# Substitutions in a nanobody designed against a DUF2487 family protein

The target was a DUF2487 family protein from Bacillaceae, possibly a single domain of it.

Target sequence: MKWTTSHIDTYLNAKEYVDTAIIPLIPIEWRSDLKGKVSMAEFTTLIVEELERQFKGRVFQILPFTYLSEESEEERVARLKKWDQHLYSGGFKHVVYITADGEWKKVEKELPDMLIWLPSLSLENMDESYAKEIIGQQMKQLLPLITNKWQEEPQEREI

Starting nanobody, numbered sequentially along the chain: QVQLVESGGGSAQPGGSLRLSCAVSGSNDGIIIVGWFRQAPGKQRELVARISSSGGDINYADSVKGRFTISRDNGWNTVYLQSNSLKPEDSAVYYCNVLRDDDDEDLFKIYWGQGTQVTVSS

Predicted starting complex, target first:
Amino acid sequence: MKWTTSHIDTYLNAKEYVDTAIIPLIPIEWRSDLKGKVSMAEFTTLIVEELERQFKGRVFQILPFTYLSEESEEERVARLKKWDQHLYSGGFKHVVYITADGEWKKVEKELPDMLIWLPSLSLENMDESYAKEIIGQQMKQLLPLITNKWQEEPQEREI
Amino acid sequence: QVQLVESGGGSAQPGGSLRLSCAVSGSNDGIIIVGWFRQAPGKQRELVARISSSGGDINYADSVKGRFTISRDNGWNTVYLQSNSLKPEDSAVYYCNVLRDDDDEDLFKIYWGQGTQVTVSS
């Protein structure tokens, strides 16, 4: 399910099914490598959209968690933990963070739940069928990670 | 449109078994998830078990794990809940529920059955 008015009424009537939140982690930097940051955001968005499509009825695609490149790791992790706690309090048992920003791997052990990092691939100048094939190959690796997570006990949160 | 009819409810003794069935009629294409819910008097509805259309997402409430099994036939004509080792706490009205993608990738619909009573003697 997605953050739209067309999905929200169904979500409210199907909350018991929807126990997994997906949060895209997207950096913003205007001073340098703007094109690279835009490409990273597009790639991350396509991955999250396809993951929601593959797992319709259990997954909620949350709005992106955005951050300035100048924010410290400590500040980002603290803010993300507040988002995670809010979603957990709302009934989500699983929260999956998806990003193409490799800086998150440095703090992966501090995160409340699962981080999935993917190297960004530029989709610029790809035809649509080839881009769809590339996204499909990423899904073959990602889908087992999510289904295996669902077979394990949920990560507990400190109240 | 989808129509759901539950059956197989009734009375059981503690440690007994019941097999609940949900007959699914109408347009069965676009089914995403089928779930079994239950509601005891004065309590909120709870999800007991779910099965995805892919068959890869089967999940149970902690209170029924190892005792209940959800399954379906290949055509989604019937969804079953095999309820073993029944306890007085399992007494409730059991509802079948379907989440369906109706002709639009951005539109979902929910369908409920009328329910079937399960009563386990204390």
């Amino acid at each position: 399910m997605k953050w739209t008015t067309s999905h929200i009424d169904t979500y409210l009537n199907a909350k018991e099914y929807v126990d997994t939140a997906i949060i895209p982690l997207i950096p913003i930097e205007w001073r340098s490598d703007l094109k690279g940051k835009v490409s990273m955001a597009e790639f991350t968005t396509l991955i999250v959209e396809e993951l929601e499509r593959q797992f319709k009825g259990r997954v909620f695609q949350i709005l992106p968690f955005t951050y300035l490149s100048e924010e410290s790791e400590e500040e980002r992790v603290a803010r993300l933990k507040k988002w995670d706690q809010h979603l957990y309090s709302g009934g989500f048992k699983h929260v999956v963070y998806i990003t193409a920003d490799g800086e998150w791997k440095k703090v992966e052990k501090e995160l409340p739940d699962m981080l999935i990092w993917l190297p960004s691939l530029s989709l610029e100048n790809m035809d649509e069928s080839y881009a769809k094939e590339i996204i499909g190959q990423q899904m073959k690796q990602l889908l087992p990670l999510i289904t295996n997570k669902w077979q394990e006990e949920p990560q507990e949160r400190e109240i | 449109q989808v129509q759901l009819v539950e059956s197989g409810g009734g009375s059981a003794q503690p440690g007994g078994s019941l097999r609940l069935s949900c007959a699914v009629s109408g347009s069965n294409d676009g089914i995403i998830i089928v779930g079994w819910f239950r509601q005891a008097p004065g309590k909120q509805r709870e999800l007991v078990a779910r099965i995805s259309s892919s068959g890869g997402d089967i999940n149970y409430a902690d209170s029924v794990k190892g005792r209940f099994t959800i399954s379906r036939d290949n055509g989604w004509n019937t969804v079953y809940l095999q309820s073993n080792s029944l306890k007085p706490e399992d007494s409730a009205v059991y509802y079948c529920n379907v989440l369906r993608d109706d002709d639009d990738e951005d539109l979902f619909k929910i369908y409920w059955g009328q329910g079937t009573q399960v009563t386990v003697s204390s």

All structures, and every verdict on whether binding rose, fell or held, were computed rather than measured.

## 1. D104→E + F108→A

In the binder's CDR3, D104 had no steady contact, while F108 lay against target M1, H7, T10 and K56. The mutant's predicted affinity was lower than that of the starting design, which remained the template. A108 kept only a backbone hydrogen bond to target T10. Lost ring packing may have mattered, but the two substitutions were not separated.

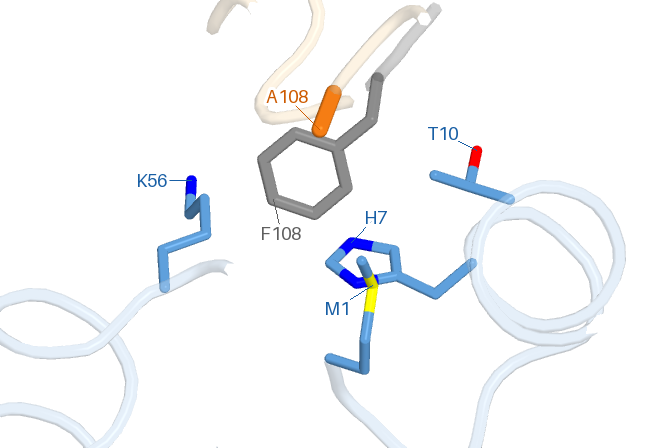
F108→A beside target M1, H7, T10 and K56, with the old side chain gray, the new one orange and target residues blue. Only one of the repeated predictions is pictured each time, with dashes for its possible hydrogen bonds; the text counts only contacts that most of the models share.

## 2. I33→R + N59→G + D106→Y

Binder I33 (CDR1) rested on target Y17 and G57, N59 (CDR2) grazed target R58, and D106 (CDR3) made backbone hydrogen bonds to target S6 and H7. The computed outcome was a large loss against the template. The mutant could not be placed reliably. One possible cause was the added positive charge near target K56 and R58.

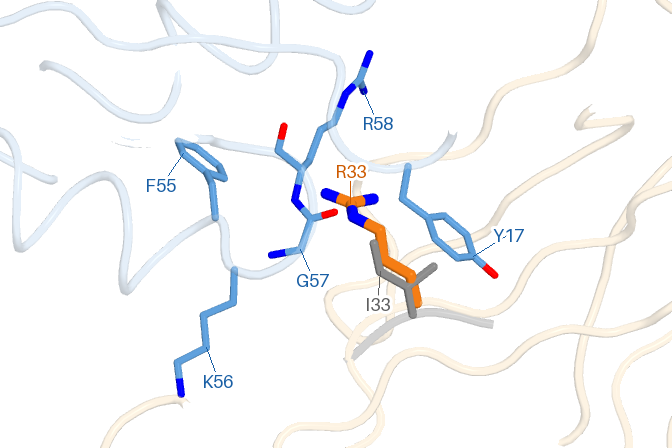
I33→R with target Y17, K56, G57 and R58.

## 3. R50→G + D57→N + N97→S

Binder R50 (CDR2) and N97 (CDR3) both hydrogen-bonded to target Y17. R50 also formed a salt bridge with target D19, and D57 (CDR2) one with target R58. With these substitutions, the binder underperformed the template in the prediction. Its pose was uncertain, plausibly because two salt bridges and much of the grip on Y17 were removed together.

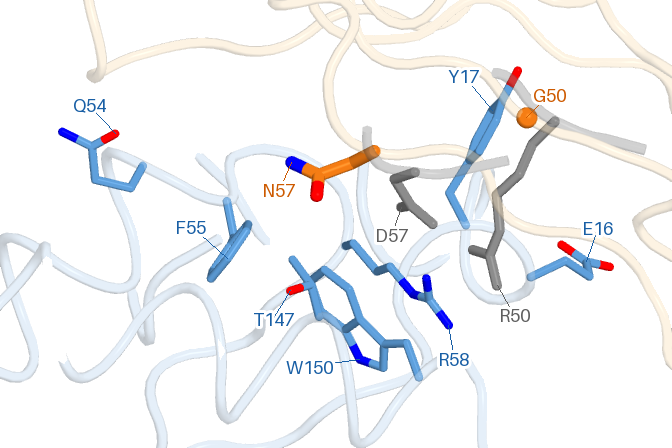
R50→G and D57→N with target E16, Y17, R58 and W150.

## 4. G55→Y + I58→T + I110→T

Binder G55 and I58 (CDR2) had no steady contacts, whereas I110 (CDR3) packed against target T10, N13 and A14. Predicted affinity rose, and this mutant became the template. Y55 reached target Q54, F55 and W150 and hydrogen-bonded to the backbone of target K56. Both threonines only brushed the target, making the new ring the likeliest contributor.

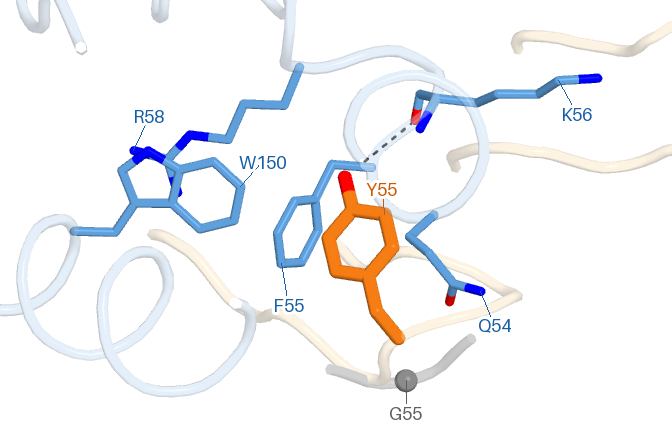
G55→Y with target Q54, F55, K56 and W150, the old binder laid onto the new pose.

## 5. D57→I + F108→A

Binder D57 paired with target R58, and F108 still covered target M1, H7, T10 and K56. Modelled affinity seemed about the same as the template's, so the template was kept. I57 traded the salt bridge for packing on target F55 and W150, while A108 held only its backbone bond. The F108 ring was apparently dispensable in this combination.

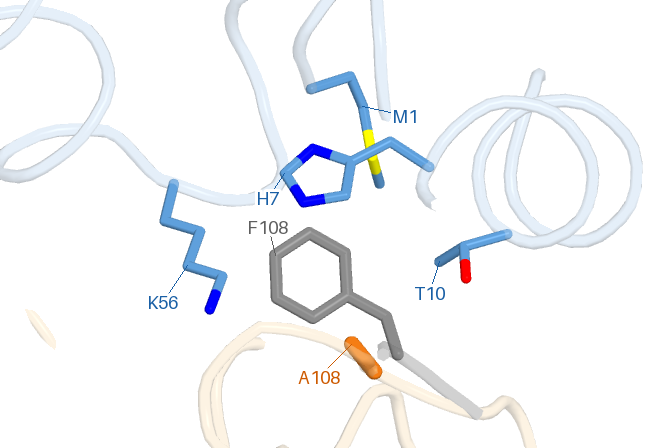
F108→A with target M1, H7, T10 and K56.

## 6. Y55→G

Binder Y55 contacted target Q54, F55, K56 and W150. Relative to the template, the predicted result of reverting it was a loss. Glycine made no steady contact. This single substitution showed that the tyrosine helped here, probably by covering the target's aromatic patch.

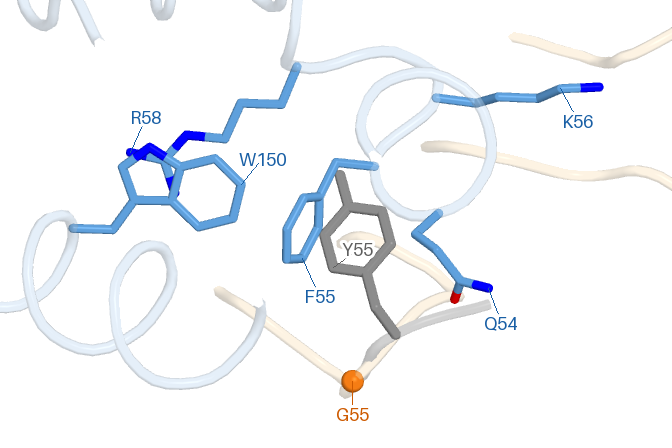
Y55→G with target Q54, F55, K56 and W150.

## 7. D57→I

Binder D57 held its salt bridge to target R58. With isoleucine there, the binder was expected to fall short of the template. I57 packed on target F55, T147 and W150, but binder Y55 lost contact with W150, suggesting competition for one surface. The contacts did not explain why mutant 5, which also carried F108→A, had fared better.

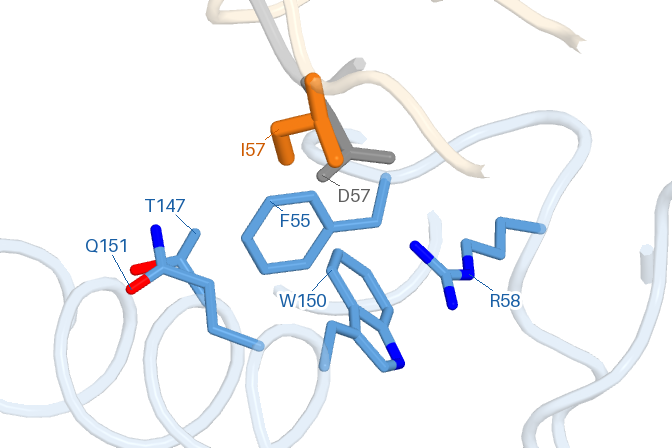
D57→I with target F55, R58, T147 and W150.

## 8. G35→V + Y55→F + F108→M

The backbone of binder G35 (CDR1) hydrogen-bonded to target Y17. Binder Y55 sat on target F55 and W150, and F108 on the patch around target H7. Computed affinity fell sharply, and no dependable pose emerged. A side chain at position 35 may have crowded Y17, though the other substitutions could have contributed.

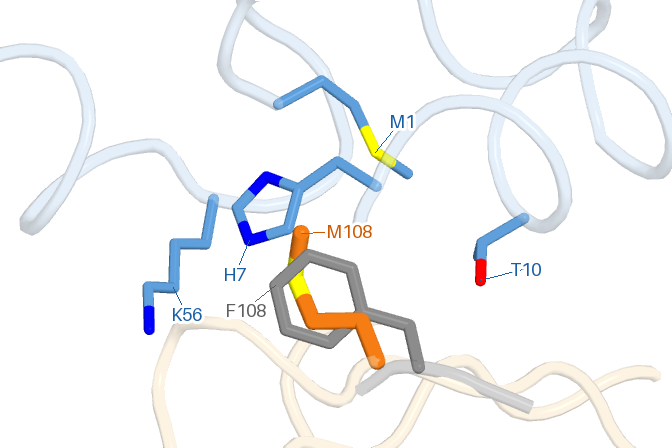
F108→M with target M1, H7, T10 and K56.

## 9. G35→F + L107→T + F108→L

Binder G35 bonded to target Y17, while CDR3 residues L107 and F108 touched target S6 and the H7 patch, respectively. Predicted affinity was far below the template's. The binding mode was unresolved. Crowding at position 35 would again fit, but both mutants that filled it had also altered F108.

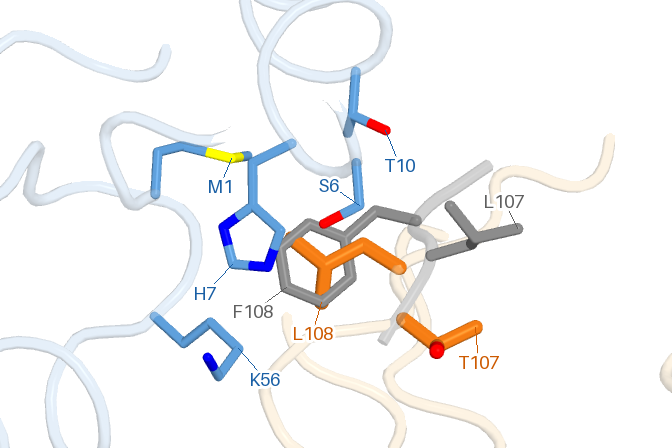
F108→L and L107→T with target M1, S6, H7, T10 and K56.

## 10. I33→Y + F108→I + T110→D

Binder I33 lay on target Y17 and G57, F108 covered the target's H7 patch, and T110 skimmed target N13 and A14. The modelled outcome was a heavy loss against the template. Without a trustworthy pose, no single cause could be assigned. A hydroxyl or carboxylate at these sites might have been costly to bury.

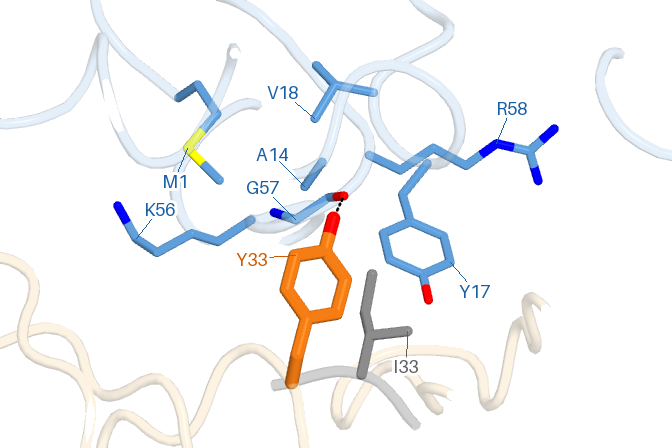
I33→Y with target Y17, K56, G57 and R58.

## 11. Y55→I + R100→W + K109→G

Binder Y55 occupied the patch at target F55 and W150. In CDR3, R100 had no steady contact and K109 grazed target T10. The mutant was predicted to outperform the template and replaced it. I55 packed only on target F55, W100 found no steady partner, and G109 stayed marginal, so the contacts did not explain the gain. Removing two positive charges or reshaping CDR3 may have helped.

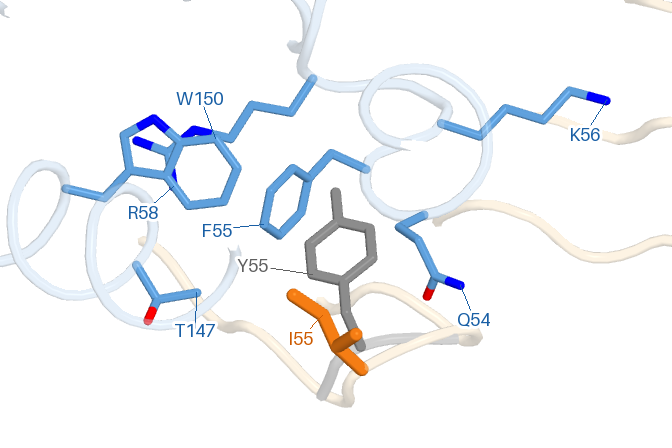
Y55→I with target Q54, F55, K56 and W150.

## 12. I33→F + S52→M

Binder I33 touched target Y17 and G57, and S52 (CDR2) had no steady contact. Expected affinity rose, and both substitutions entered the template. F33 packed against target Y17 and R58, M52 bridged target R58 and W150, and binder I55 gained contact with W150. Together, the larger nonpolar side chains probably filled the space around the arginine's long stem.

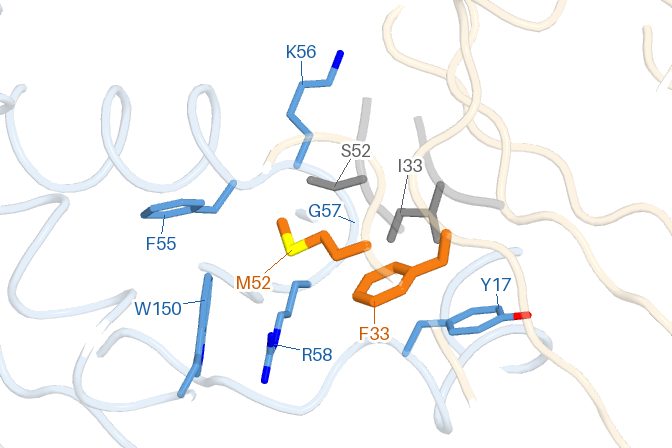
I33→F and S52→M with target Y17, G57, R58 and W150.

## 13. I55→Y

Binder I55 now rested on target T147 and W150. With tyrosine restored, computed affinity was much lower than the template's. Y55 touched target F55 and T147 but missed W150. The ring that had beaten glycine earlier perhaps no longer fitted with binder M52 also against W150.

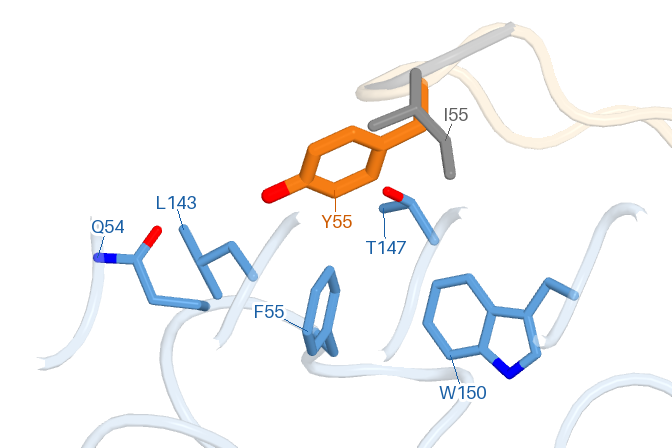
I55→Y with target F55, T147 and W150.

## 14. D57→I

Binder D57 still formed its salt bridge with target R58. The predicted outcome was a gain over the template, and the substitution was carried forward. I57 packed on target Q151 rather than W150. Unlike in mutant 7, it seemed to extend the interface without displacing a neighbor, and the salt bridge may have mattered less with binder F33 and M52 against R58.

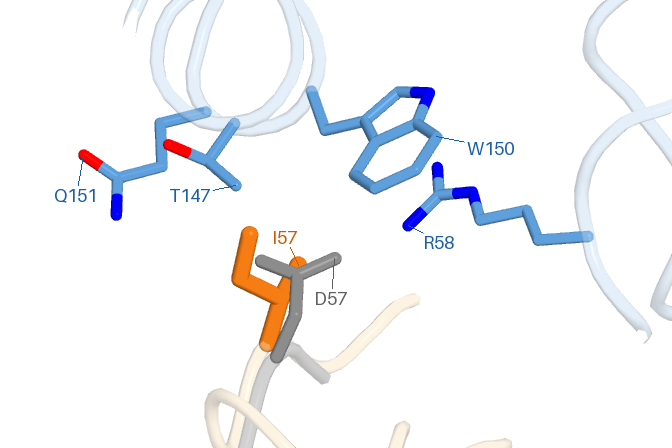
D57→I with target R58, W150 and Q151.

## 15. F33→D + M52→Y + D101→E

Binder F33 packed on target Y17 and R58, M52 on target R58 and W150, and D101 (CDR3) formed a salt bridge with target K56. In the prediction, this mutant badly underperformed the template. It had no reliable pose. Replacing a packed ring with a short, charged side chain was a plausible cause, though it was not tested alone.

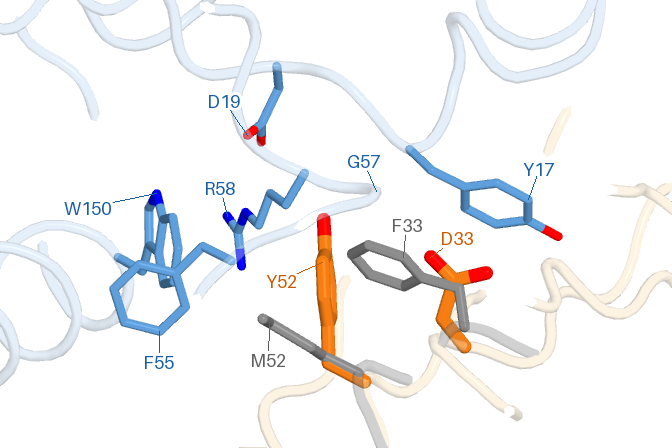
M52→Y and F33→D with target Y17, R58 and W150, the mutant laid onto the earlier design's pose.

## The resulting design

Mutant 14 was the best overall, with a confidently modelled interface and far better predicted binding than the start. It carried I33→F + S52→M + G55→I + D57→I + I58→T + R100→W + K109→G + I110→T.

Final sequence: QVQLVESGGGSAQPGGSLRLSCAVSGSNDGIIFVGWFRQAPGKQRELVARIMSSIGITNYADSVKGRFTISRDNGWNTVYLQSNSLKPEDSAVYYCNVLWDDDDEDLFGTYWGQGTQVTVSS

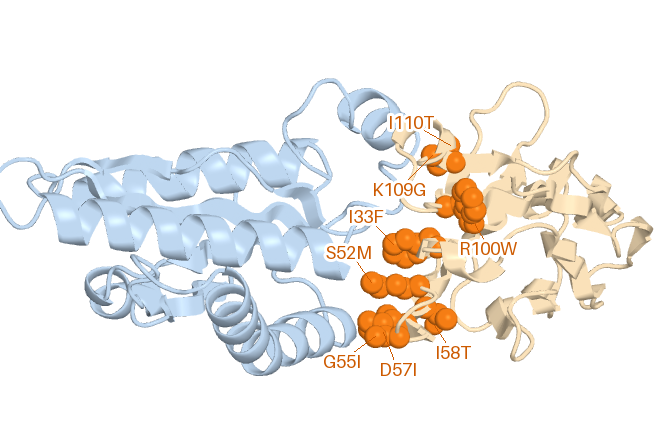
The final complex, with the target pale blue, the binder pale orange and side chains that differ from the start as orange spheres.

## What the predictions favored

Target Y17 was the hub, enclosed by binder F33, F37, R50, N97 and L99 and bonded to the backbone of G35. The predictions favored keeping glycine at binder position 35, hydrogen-bonding side chains at 50 and 97, and the salt bridges from binder R50 and D101 to target D19 and K56, although none was tested alone.

Across target R58, T147, W150 and Q151, they favored nonpolar side chains that shared the surface: phenylalanine at binder position 33, methionine at 52, and isoleucine at 55 and 57. Isoleucine at 57 helped only in the later template, with the other three in place. Binder F108 covered target M1, H7, T10 and K56, though alanine was tolerated there once.

The choices to avoid were tyrosine at binder position 55 in that later template and, less certainly because they came in combinations, any side chain at 35 or a charged or polar one at 33.